User: The target is a DNA-binding protein from Comamonas, or possibly one domain of it: MIEEKVEVKISKQDYESFMKSWLTVYQLSQKFPAFSENSIRALIYASKPRLRAKSKNGEEYVPGNGLAHAIRKVGRRVLIDECAFAEWINSQSAS

The starting nanobody, numbered sequentially along its chain, is: EVQLVESGGGVVQPGGSLRLSCVASRILDGDSIMAWYRQTPGNQRDWLATIIDENTPLYADSVKGRFTVSRDNAKNTVYLQMNSLRPEDTALYYCRDEVHDYWGQGTLVTVSS

Co-folded model of the target and the binder:
């Protein structure tokens, strides 16, 4: 497992495993052609609870879509766990 | 199509320094993750360093503290600064776009007295 801290030494095998498992938005869109880069970015945005416009009892929040655990920031780059994304897709069809 | 062209290789004495450059044929945007590898005859390419963004380098154990990877997106260029070179650093050095899986042609570094 790749450690969060920058400058940690990484073996070649750990590096290859990391780069295979954690994909950029572009790479994910290539592996899952049904999802464009824009749709993936929208899913990432929707992964966190968000403030709903006011109306009834003050503040209401829209819950996240369940993808948050698959998302990781390394530096400024957002990476997505391929396996977790696939599992998330399958969980959406169960509804 | 993306072409990656490495340069800066040459012959240097042990303890010396070299700076390698990798120029991309198109703009290296924030989606590109660039890496350096090296290869000796009869062996697979060995990963050396990756620059995830301008501030996030990763290094293999064998080169940490001696090599520095950086990128200049305005020039579509990635650099590998190699210090304290040793004879075992003699190899063909490649850059790679990890996102799009493109390789350069390589630049030869020879460390010998």
């Amino acid at each position: 497992m790749i450690e969060e801290k920058v400058e940690v030494k990484i073996s070649k095998q750990d590096y290859e495993s990391f780069m295979k498992s954690w994909l950029t938005v572009y790479q994910l869109s290539q592996k899952f052609p049904a999802f464009s880069e824009n749709s993936i970015r929208a899913l990432i945005y929707a992964s966190k609870p968000r403030l709903r416009a006011k109306s009834k009892n003050g503040e209401e929040y829209v819950p996240g879509n369940g993808l948050a655990h698959a998302i990781r920031k390394v530096g400024r780059r957002v990476l997505i766990d391929e396996c977790a994304f696939a599992e998330w897709i399958n969980s959406q069809s169960a509804s | 199509e993306v072409q990656l062209v490495e340069s800066g290789g040459g012959v240097v004495q042990p303890g010396g320094s070299l700076r390698l450059s990798c120029v991309a044929s198109r703009i290296l945007d924030g989606d590109s993750i660039m890496a350096w590898y090296r290869q000796t005859p009869g062996n697979q390419r060995d990963w050396l360093a990756t620059i995830i963004d301008e501030n996030t380098p990763l290094y293999a154990d064998s080169v940490k503290g001696r090599f520095t990877v950086s990128r200049d997106n305005a020039k579509n260029t990635v650099y590998l600064q190699m210090n304290s070179l040793r004879p075992e650093d003699t190899a063909l050095y490649y850059c790679r776009d990890e996102v799009h899986d493109y390789w350069g042609q390589g630049t030869l570094v020879t460390v010998s007295s």

All structures and binding effects here are model predictions, not experimental findings.

The first design is Thr50→Gln/Asp53→Tyr/Leu58→Trp, all in CDR2. Thr50 hydrogen-bonds to target Tyr15, Leu58 rests against that ring, and Asp53 bonds to the backbone of target Arg76. Is this variant predicted to bind less well than the starting sequence?

Reply: Yes, much weaker binding is predicted, and no reliable complex emerges. Every replacement is larger, so crowding around target Tyr15 is plausible, though no single mutation can be blamed. The starting sequence remains the parent.

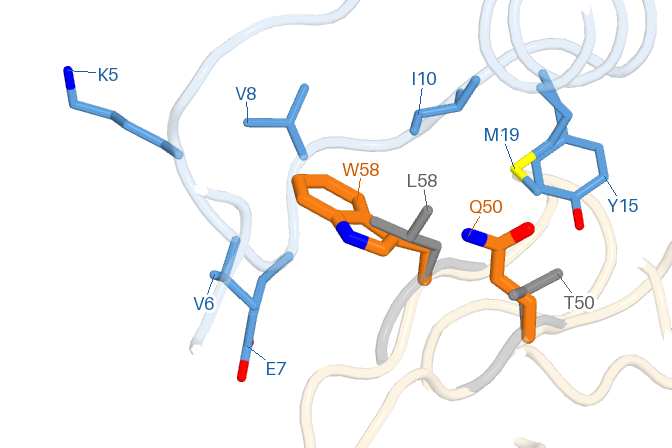
Leu58→Trp and Thr50→Gln overlaid on the parent's pose near target Val8, Ile10 and Tyr15, with old side chains gray, new ones orange and target residues blue. The close-ups each come from a single predicted structure, whose polar contacts are dashed; the text follows the consensus of the predictions, so the two can differ.

User: Tyr59 in CDR2 pairs its backbone with target Ile10. Would Asp53→Gln/Tyr59→Val be expected to raise or lower binding?

Reply: Lower it, most likely. The binder's placement becomes uncertain. Valine can still make backbone bonds, so the cost may lie in losing the aromatic ring or Asp53's charge beside an arginine-rich target loop.

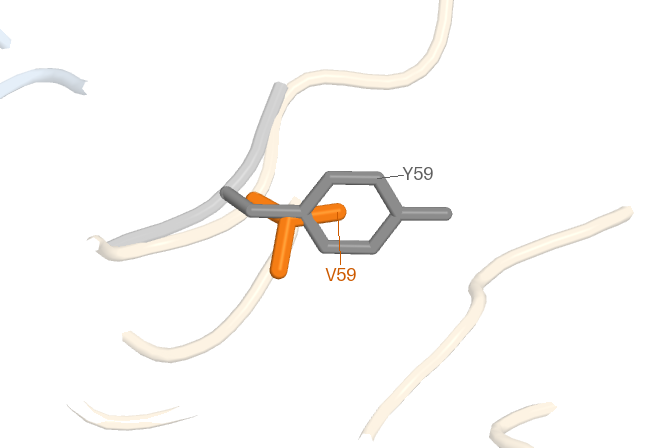
Tyr59→Val overlaid on the parent's pose, with no target residue near enough to draw.

User: In CDR2, Ile52 lies against target Val74 and Arg77, and Thr56 against target Gly75. How does Ile52→Leu/Thr56→Val stack up against the parent sequence?

Reply: Ahead of it in the predictions, so it becomes the parent. Leu52 reaches target Phe18 as well as Val74 and makes a backbone hydrogen bond to Arg77, while Val56 settles on target Val74. Better nonpolar packing may outweigh losing binder Asp31's salt bridge to target Arg77 and binder Glu98's bond to target Gln27.

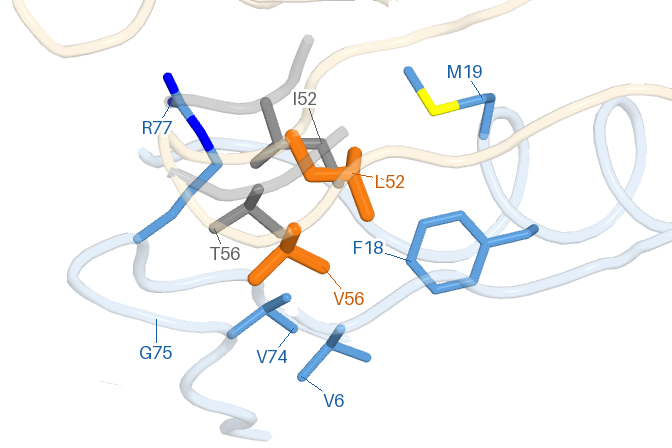
Ile52→Leu and Thr56→Val beside target Phe18, Val74, Gly75 and Arg77.

User: Gly30 in CDR1 makes a backbone bond to target Arg77, Thr50 still bonds to target Tyr15, and Leu58 touches target Val8 and Tyr15. Is Gly30→Trp/Thr50→Met/Leu58→Ile a predicted upgrade?

Reply: No, it's a large predicted downgrade, without a dependable pose. Methionine cannot replace threonine's hydroxyl, and isoleucine branches closer to the backbone than leucine. Either could upset the fit around target Tyr15, but Trp30 cannot be judged separately.

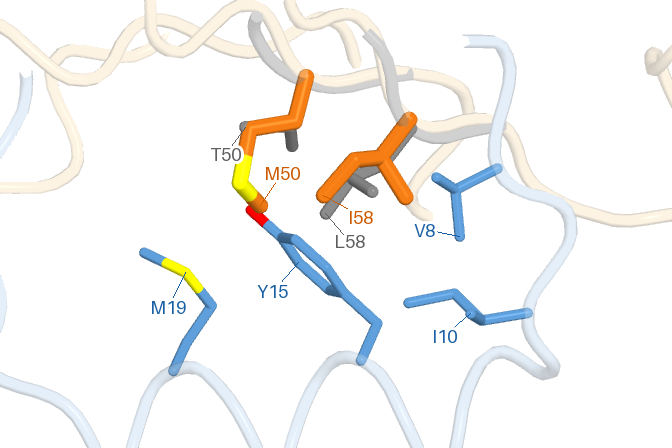
Thr50→Met and Leu58→Ile overlaid on the parent's pose near target Val8, Ile10 and Tyr15.

User: Next is Gly30→Asp/Glu54→Asp/Val56→Ile. Gly30 bonds to target Arg77, Glu54 in CDR2 forms a salt bridge with target Arg76, and Val56 touches target Val74. What is the expected affinity change?

Reply: A large expected decrease, and the model cannot settle on a complex. The shorter Asp54 might fall short of target Arg76, or Ile56 might be too bulky, but these are guesses.

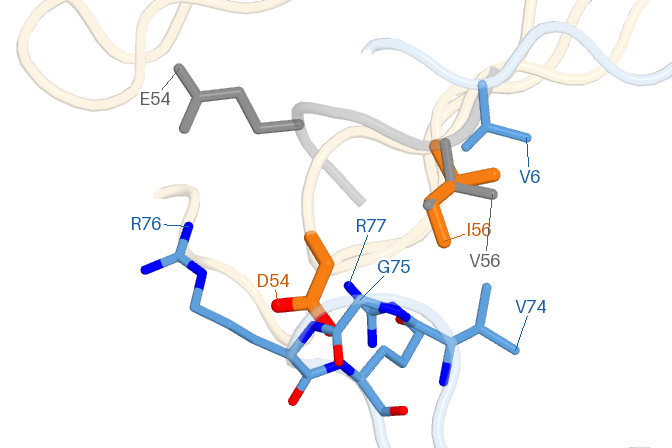
Val56→Ile and Glu54→Asp overlaid on the parent's pose near target Val74, Gly75 and Arg76.

User: Thr50→Ala/Leu52→Trp changes the residue bonded to target Tyr15 and the one lying against target Phe18 and Val74. Would this variant be expected to bind less well than the parent sequence?

Reply: Yes, far weaker binding is expected, with no trustworthy pose. Alanine gives up the hydrogen bond, and tryptophan may overfill a space that suits leucine.

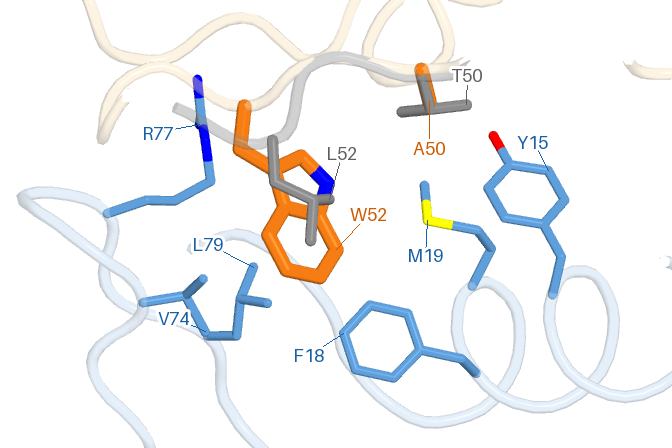
Leu52→Trp and Thr50→Ala overlaid on the parent's pose near target Tyr15, Phe18 and Val74.

User: Ser32 in CDR1 makes a backbone bond to target Arg77. Glu98 in CDR3 hydrogen-bonds to target Tyr15 and touches Met19. Would Ser32→Ala/Glu98→Tyr be expected to raise or lower binding?

Reply: Lower it sharply, most likely. No convincing complex forms. Alanine can keep a backbone bond, so suspicion leans toward the bulky Tyr98 replacing a carboxylate that accepts target Tyr15's hydrogen bond.

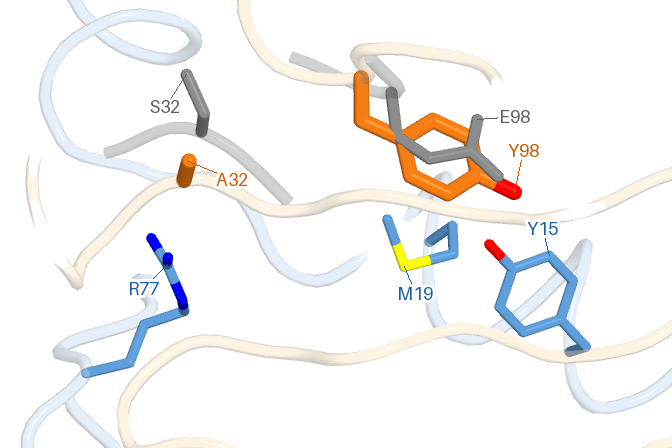
Glu98→Tyr and Ser32→Ala overlaid on the parent's pose near target Tyr15, Met19 and Arg77.

User: Val56 touches target Val74, and its neighbor Pro57 pairs its backbone with target Val8. How does Val56→Thr/Pro57→Met stack up against the parent sequence?

Reply: Ahead of it in predicted binding, and both mutations carry forward. Met57 keeps the pairing, extends it to target Val6, and lies against target Lys5 and Glu7. Proline lacks a backbone NH, so replacing it plausibly lets CDR2 pair further along the target's strand. Thr56 returns to target Gly75 and binder Asn55 gains a bond to target Glu3, while Leu52 loses touch with target Phe18.

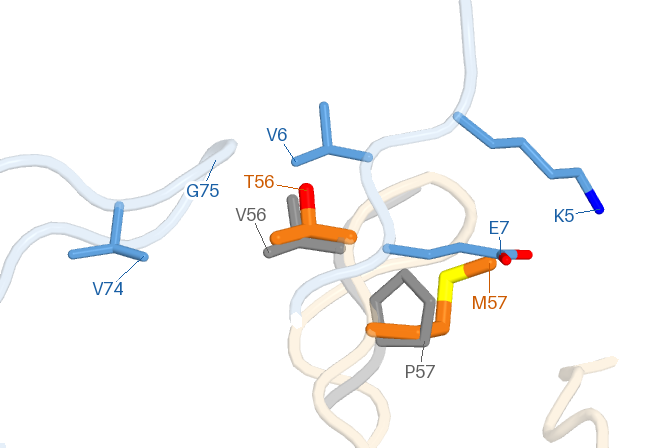
Pro57→Met and Val56→Thr beside target Lys5, Val6, Glu7 and Gly75.

User: Gly30 bonds to target Arg77, Thr56 touches target Gly75, and His100 in CDR3 rests on target Tyr26. Is Gly30→Trp/Thr56→Val/His100→Arg a predicted upgrade?

Reply: Yes, it's a predicted upgrade and the new parent. Trp30 has no lasting target contact, Val56 only grazes target Val6, Val74 and Gly75, and Arg100 stays on target Tyr26. Binder Asp31 gains salt bridges with target Arg76 and Arg77. A repositioned CDR1 may be helping, as may arginine's tendency to stack on aromatic rings, but the credit cannot be divided.

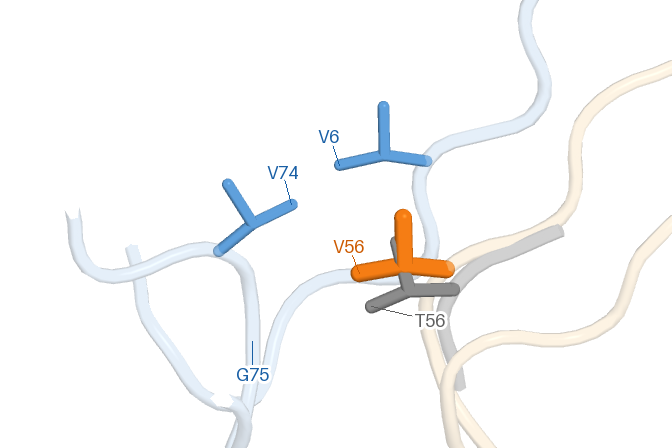
Thr56→Val beside target Val6, Val74 and Gly75.

User: Asn55 in CDR2 touches target Glu3 and pairs its backbone with Val6. Glu98 contacts target Tyr15, Met19 and Gln27. What is the expected affinity change for Asn55→Arg/Glu98→His?

Reply: An expected decrease. Arg55 keeps the pairing, adds a salt bridge with target Glu3 and bonds to the backbone of Glu4. His98 gains a bond to target Gln27 but loses the one to Tyr15. Binder Asp31 also loses its salt bridges and sits near the like-charged target Glu37. These losses apparently outweigh the gains.

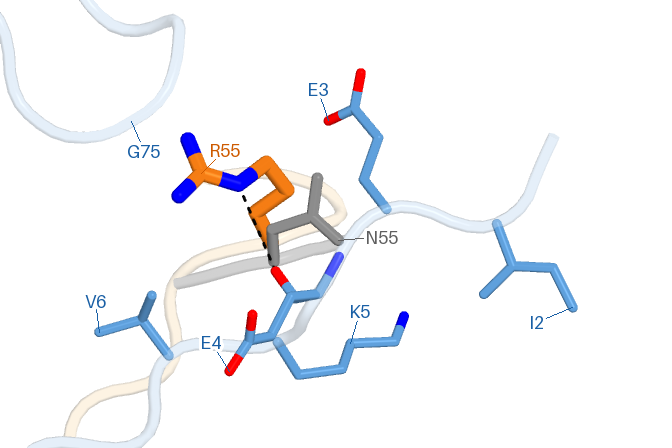
Asn55→Arg beside target Glu3, Glu4 and Val6.

User: Ile33 in CDR1 leans on target Arg77, and Leu58 on target Val8 and Tyr15. Is Ile33→Val/Leu58→Ile predicted to bind less well than the parent sequence?

Reply: Yes, much weaker binding is predicted. Val33 only brushes the target, Ile58 trades target Val8 and Tyr15 for Ile10, and Asp31's salt bridges disappear. Side-chain length and branching seem to matter even when the chemistry stays nonpolar.

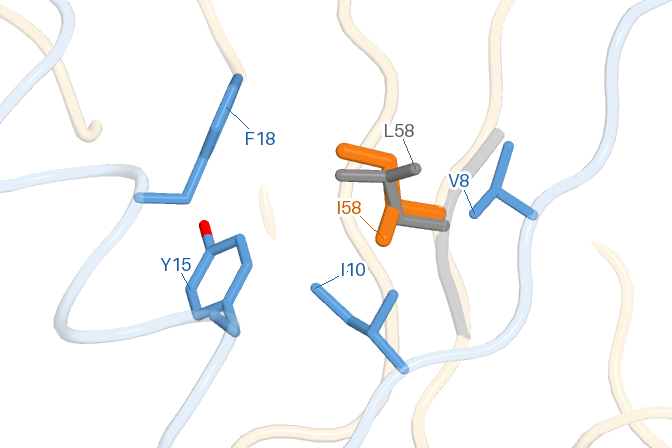
Leu58→Ile beside target Val8, Ile10, Tyr15 and Phe18.

User: Ser32 bonds to target Arg77 through its backbone. Tyr59 now lies against target Glu7 and pairs with the backbone of Val8 and Ile10. Would Ser32→Thr/Tyr59→Phe be expected to raise or lower binding?

Reply: Lower it, most likely. Both new residues keep those contacts, so the explanation may be indirect: Asp31 loses its salt bridges, and Met57 slips off target Glu7.

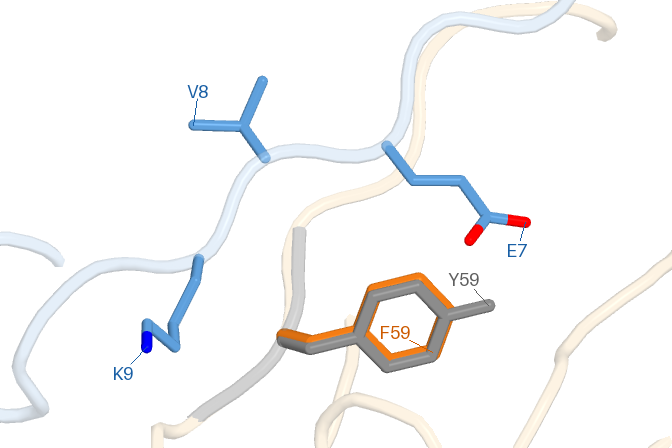
Tyr59→Phe beside target Glu7, Val8 and Lys9.

User: Ile33 touches target Arg77, while Asp53 lies against target Arg76 and bonds to its backbone. How does Ile33→Glu/Asp53→Thr stack up against the parent sequence?

Reply: Far behind it in the predictions, with no reliable placement. An acid near arginine sounds attractive, but position 33 may need nonpolar packing, and Thr53 removes a carboxylate already suited to this loop.

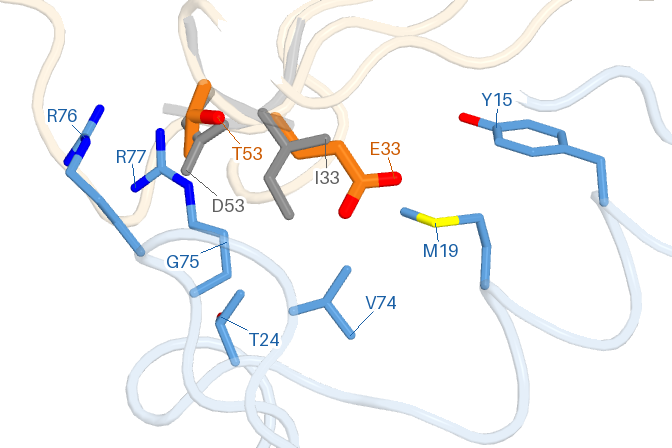
Asp53→Thr and Ile33→Glu overlaid on the parent's pose near target Met19, Arg76 and Arg77.

User: Ser32→Ala/Tyr59→Asn returns to the residues contacting target Arg77 and the strand from Glu7 to Ile10. Is it a predicted upgrade?

Reply: No, it's a predicted downgrade. Both positions keep their backbone bonds, but Asn59 no longer covers target Glu7, Asp31's salt bridges go, and Asp53 stops packing against target Arg76. Backbone pairing alone seems insufficient to match the parent.

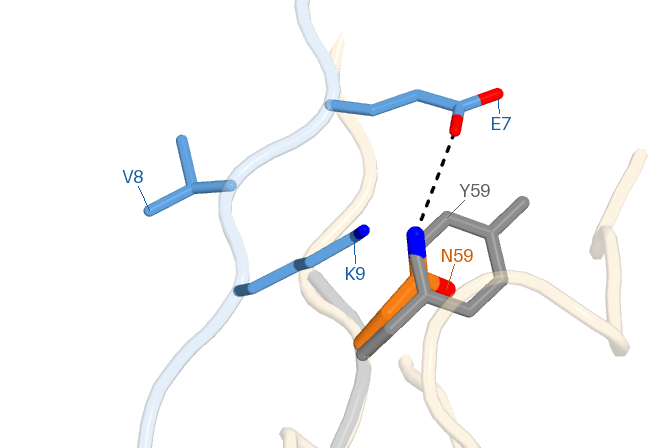
Tyr59→Asn beside target Glu7, Val8 and Lys9.

User: Val56 only skims target Val6, Val74 and Gly75, and Arg100 rests on target Tyr26. What is the expected affinity change for Val56→Thr/Arg100→Tyr?

Reply: A large expected decrease. Thr56 touches target Val6 and Tyr100 stays on target Tyr26, so the contacts don't explain it. Thr56 was part of an earlier improvement, which points tentatively to the exchange at position 100.

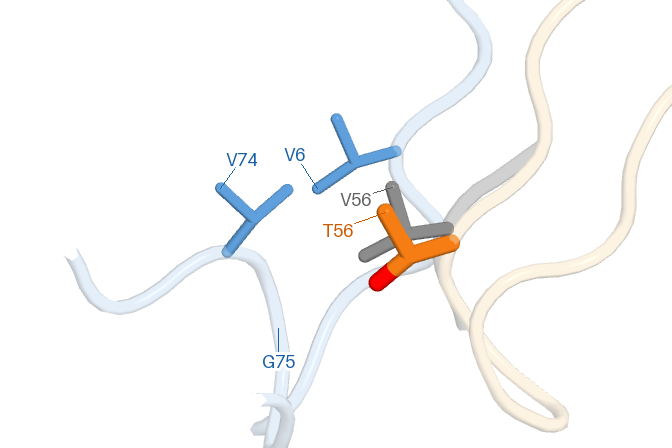
Val56→Thr beside target Val6, Val74 and Gly75.

User: Thr50, Asp53 and Asn55 hydrogen-bond to target Tyr15, Arg76 and Val6, respectively. Would Thr50→Phe/Asp53→Tyr/Asn55→Trp be expected to bind less well than the parent sequence?

Reply: Yes, far weaker binding is expected, and no credible pose remains. Aromatic rings replace small polar side chains, probably crowding CDR2 and sacrificing hydrogen bonds.

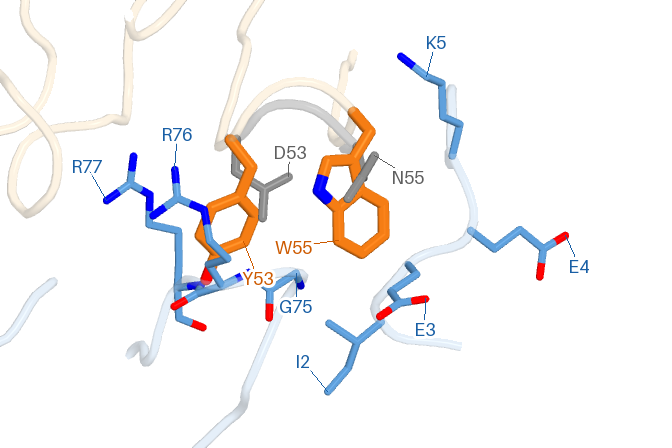
Asp53→Tyr and Asn55→Trp overlaid on the parent's pose near target Glu3, Lys5 and Arg76.

User: Leu58 touches target Val8 and Tyr15, Tyr59 runs along the target's strand, and Arg100 sits on target Tyr26. Would Leu58→Asn/Tyr59→Ile/Arg100→Asp be expected to raise or lower binding?

Reply: Lower it greatly, most likely. The complex becomes poorly defined. Asn58 brings a polar group into a nonpolar contact, Ile59 lacks the ring, and Asp100 reverses a charge; any could contribute.

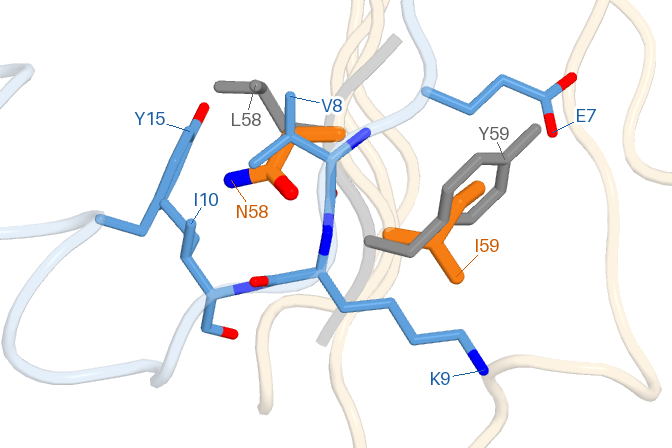
Leu58→Asn and Tyr59→Ile overlaid on the parent's pose near target Glu7, Val8, Ile10 and Tyr15.

User: Ala35 in CDR1 just brushes target Tyr15, Ile33 touches target Arg77, and Tyr59 contacts target Glu7, Val8 and Ile10. How does Ile33→Val/Ala35→Pro/Tyr59→Asn stack up against the parent sequence?

Reply: Far behind it in predicted binding, with no settled pose. Val33 and Asn59 each appeared in poorer designs that still docked. Their costs may add up, or Pro35 may distort the nanobody's own strand.

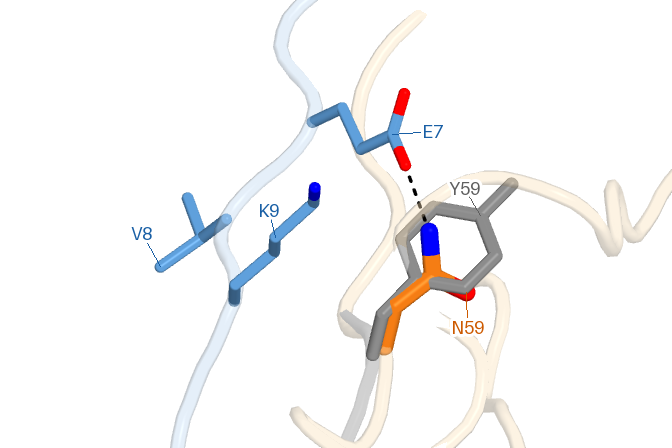
Tyr59→Asn overlaid on the parent's pose near target Glu7, Val8 and Lys9.

User: Thr50 bonds to and lies against target Tyr15, and Val56 lightly touches target Val6, Val74 and Gly75. Is Thr50→Ser/Val56→Ala a predicted upgrade?

Reply: No, it's a predicted downgrade. Ser50 keeps its contacts with target Tyr15, and Ala56 touches target Val74, but Asp31's salt bridges and Glu54's backbone bond to target Lys5 vanish. The smaller side chains may hold the loops less firmly. Still, this is the only design altering position 50 that keeps a pose, suggesting the hydroxyl matters.

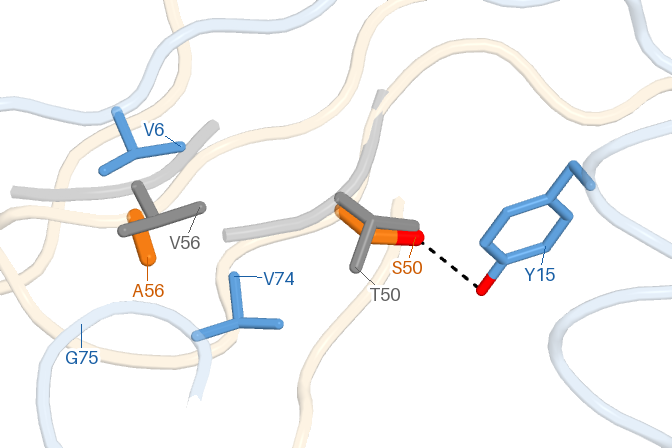
Val56→Ala and Thr50→Ser beside target Val6, Tyr15, Val74 and Gly75.

User: Which design comes out best overall?

Reply: The one carrying Gly30→Trp/Ile52→Leu/Thr56→Val/Pro57→Met/His100→Arg. It is predicted to bind far better than the starting sequence, with moderate confidence in its interface.

Its sequence is: EVQLVESGGGVVQPGGSLRLSCVASRILDWDSIMAWYRQTPGNQRDWLATILDENVMLYADSVKGRFTVSRDNAKNTVYLQMNSLRPEDTALYYCRDEVRDYWGQGTLVTVSS

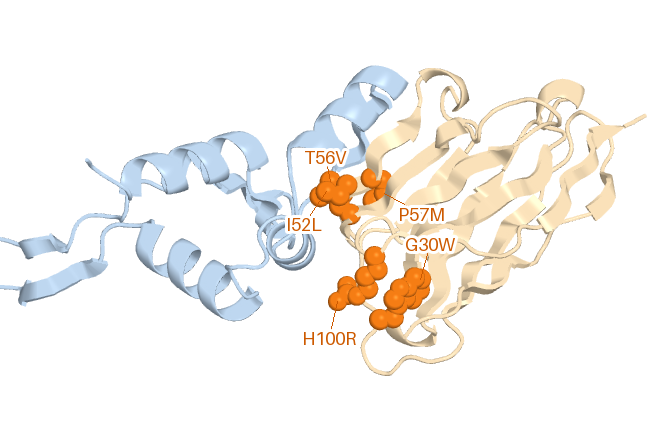
The whole final complex, with the target pale blue, the binder pale orange and the mutated side chains as orange spheres.

User: What does this target want from a binder?

Reply: The predictions favor a CDR2 whose backbone pairs with target Val6, Val8 and Ile10 through binder positions 55, 57 and 59, with methionine rather than proline at 57 and tyrosine at 59. Around target Tyr15, they favor a small hydroxyl at binder Thr50, a carboxylate at Glu98 and nonpolar packing from Leu58. Framework Trp47 and Asp46, never varied, add packing there and a salt bridge to target Lys12, respectively.

At the target's Val74 to Arg77 stretch, the favored binder has Leu52 and Ile33 for packing and acidic Asp31, Asp53 and Glu54 facing the arginines. Asp31's salt bridges often vanish in poorer designs, though they don't track every outcome. Binder Val99 and Arg100 cover target Tyr26.

The predictions discourage bulky replacements at binder positions 50, 52 and 53, shortening or charging Ile33, replacing Leu58, and trading an existing hydrogen bond for a new salt bridge elsewhere. Since every design combines mutations, each single-position preference remains an inference.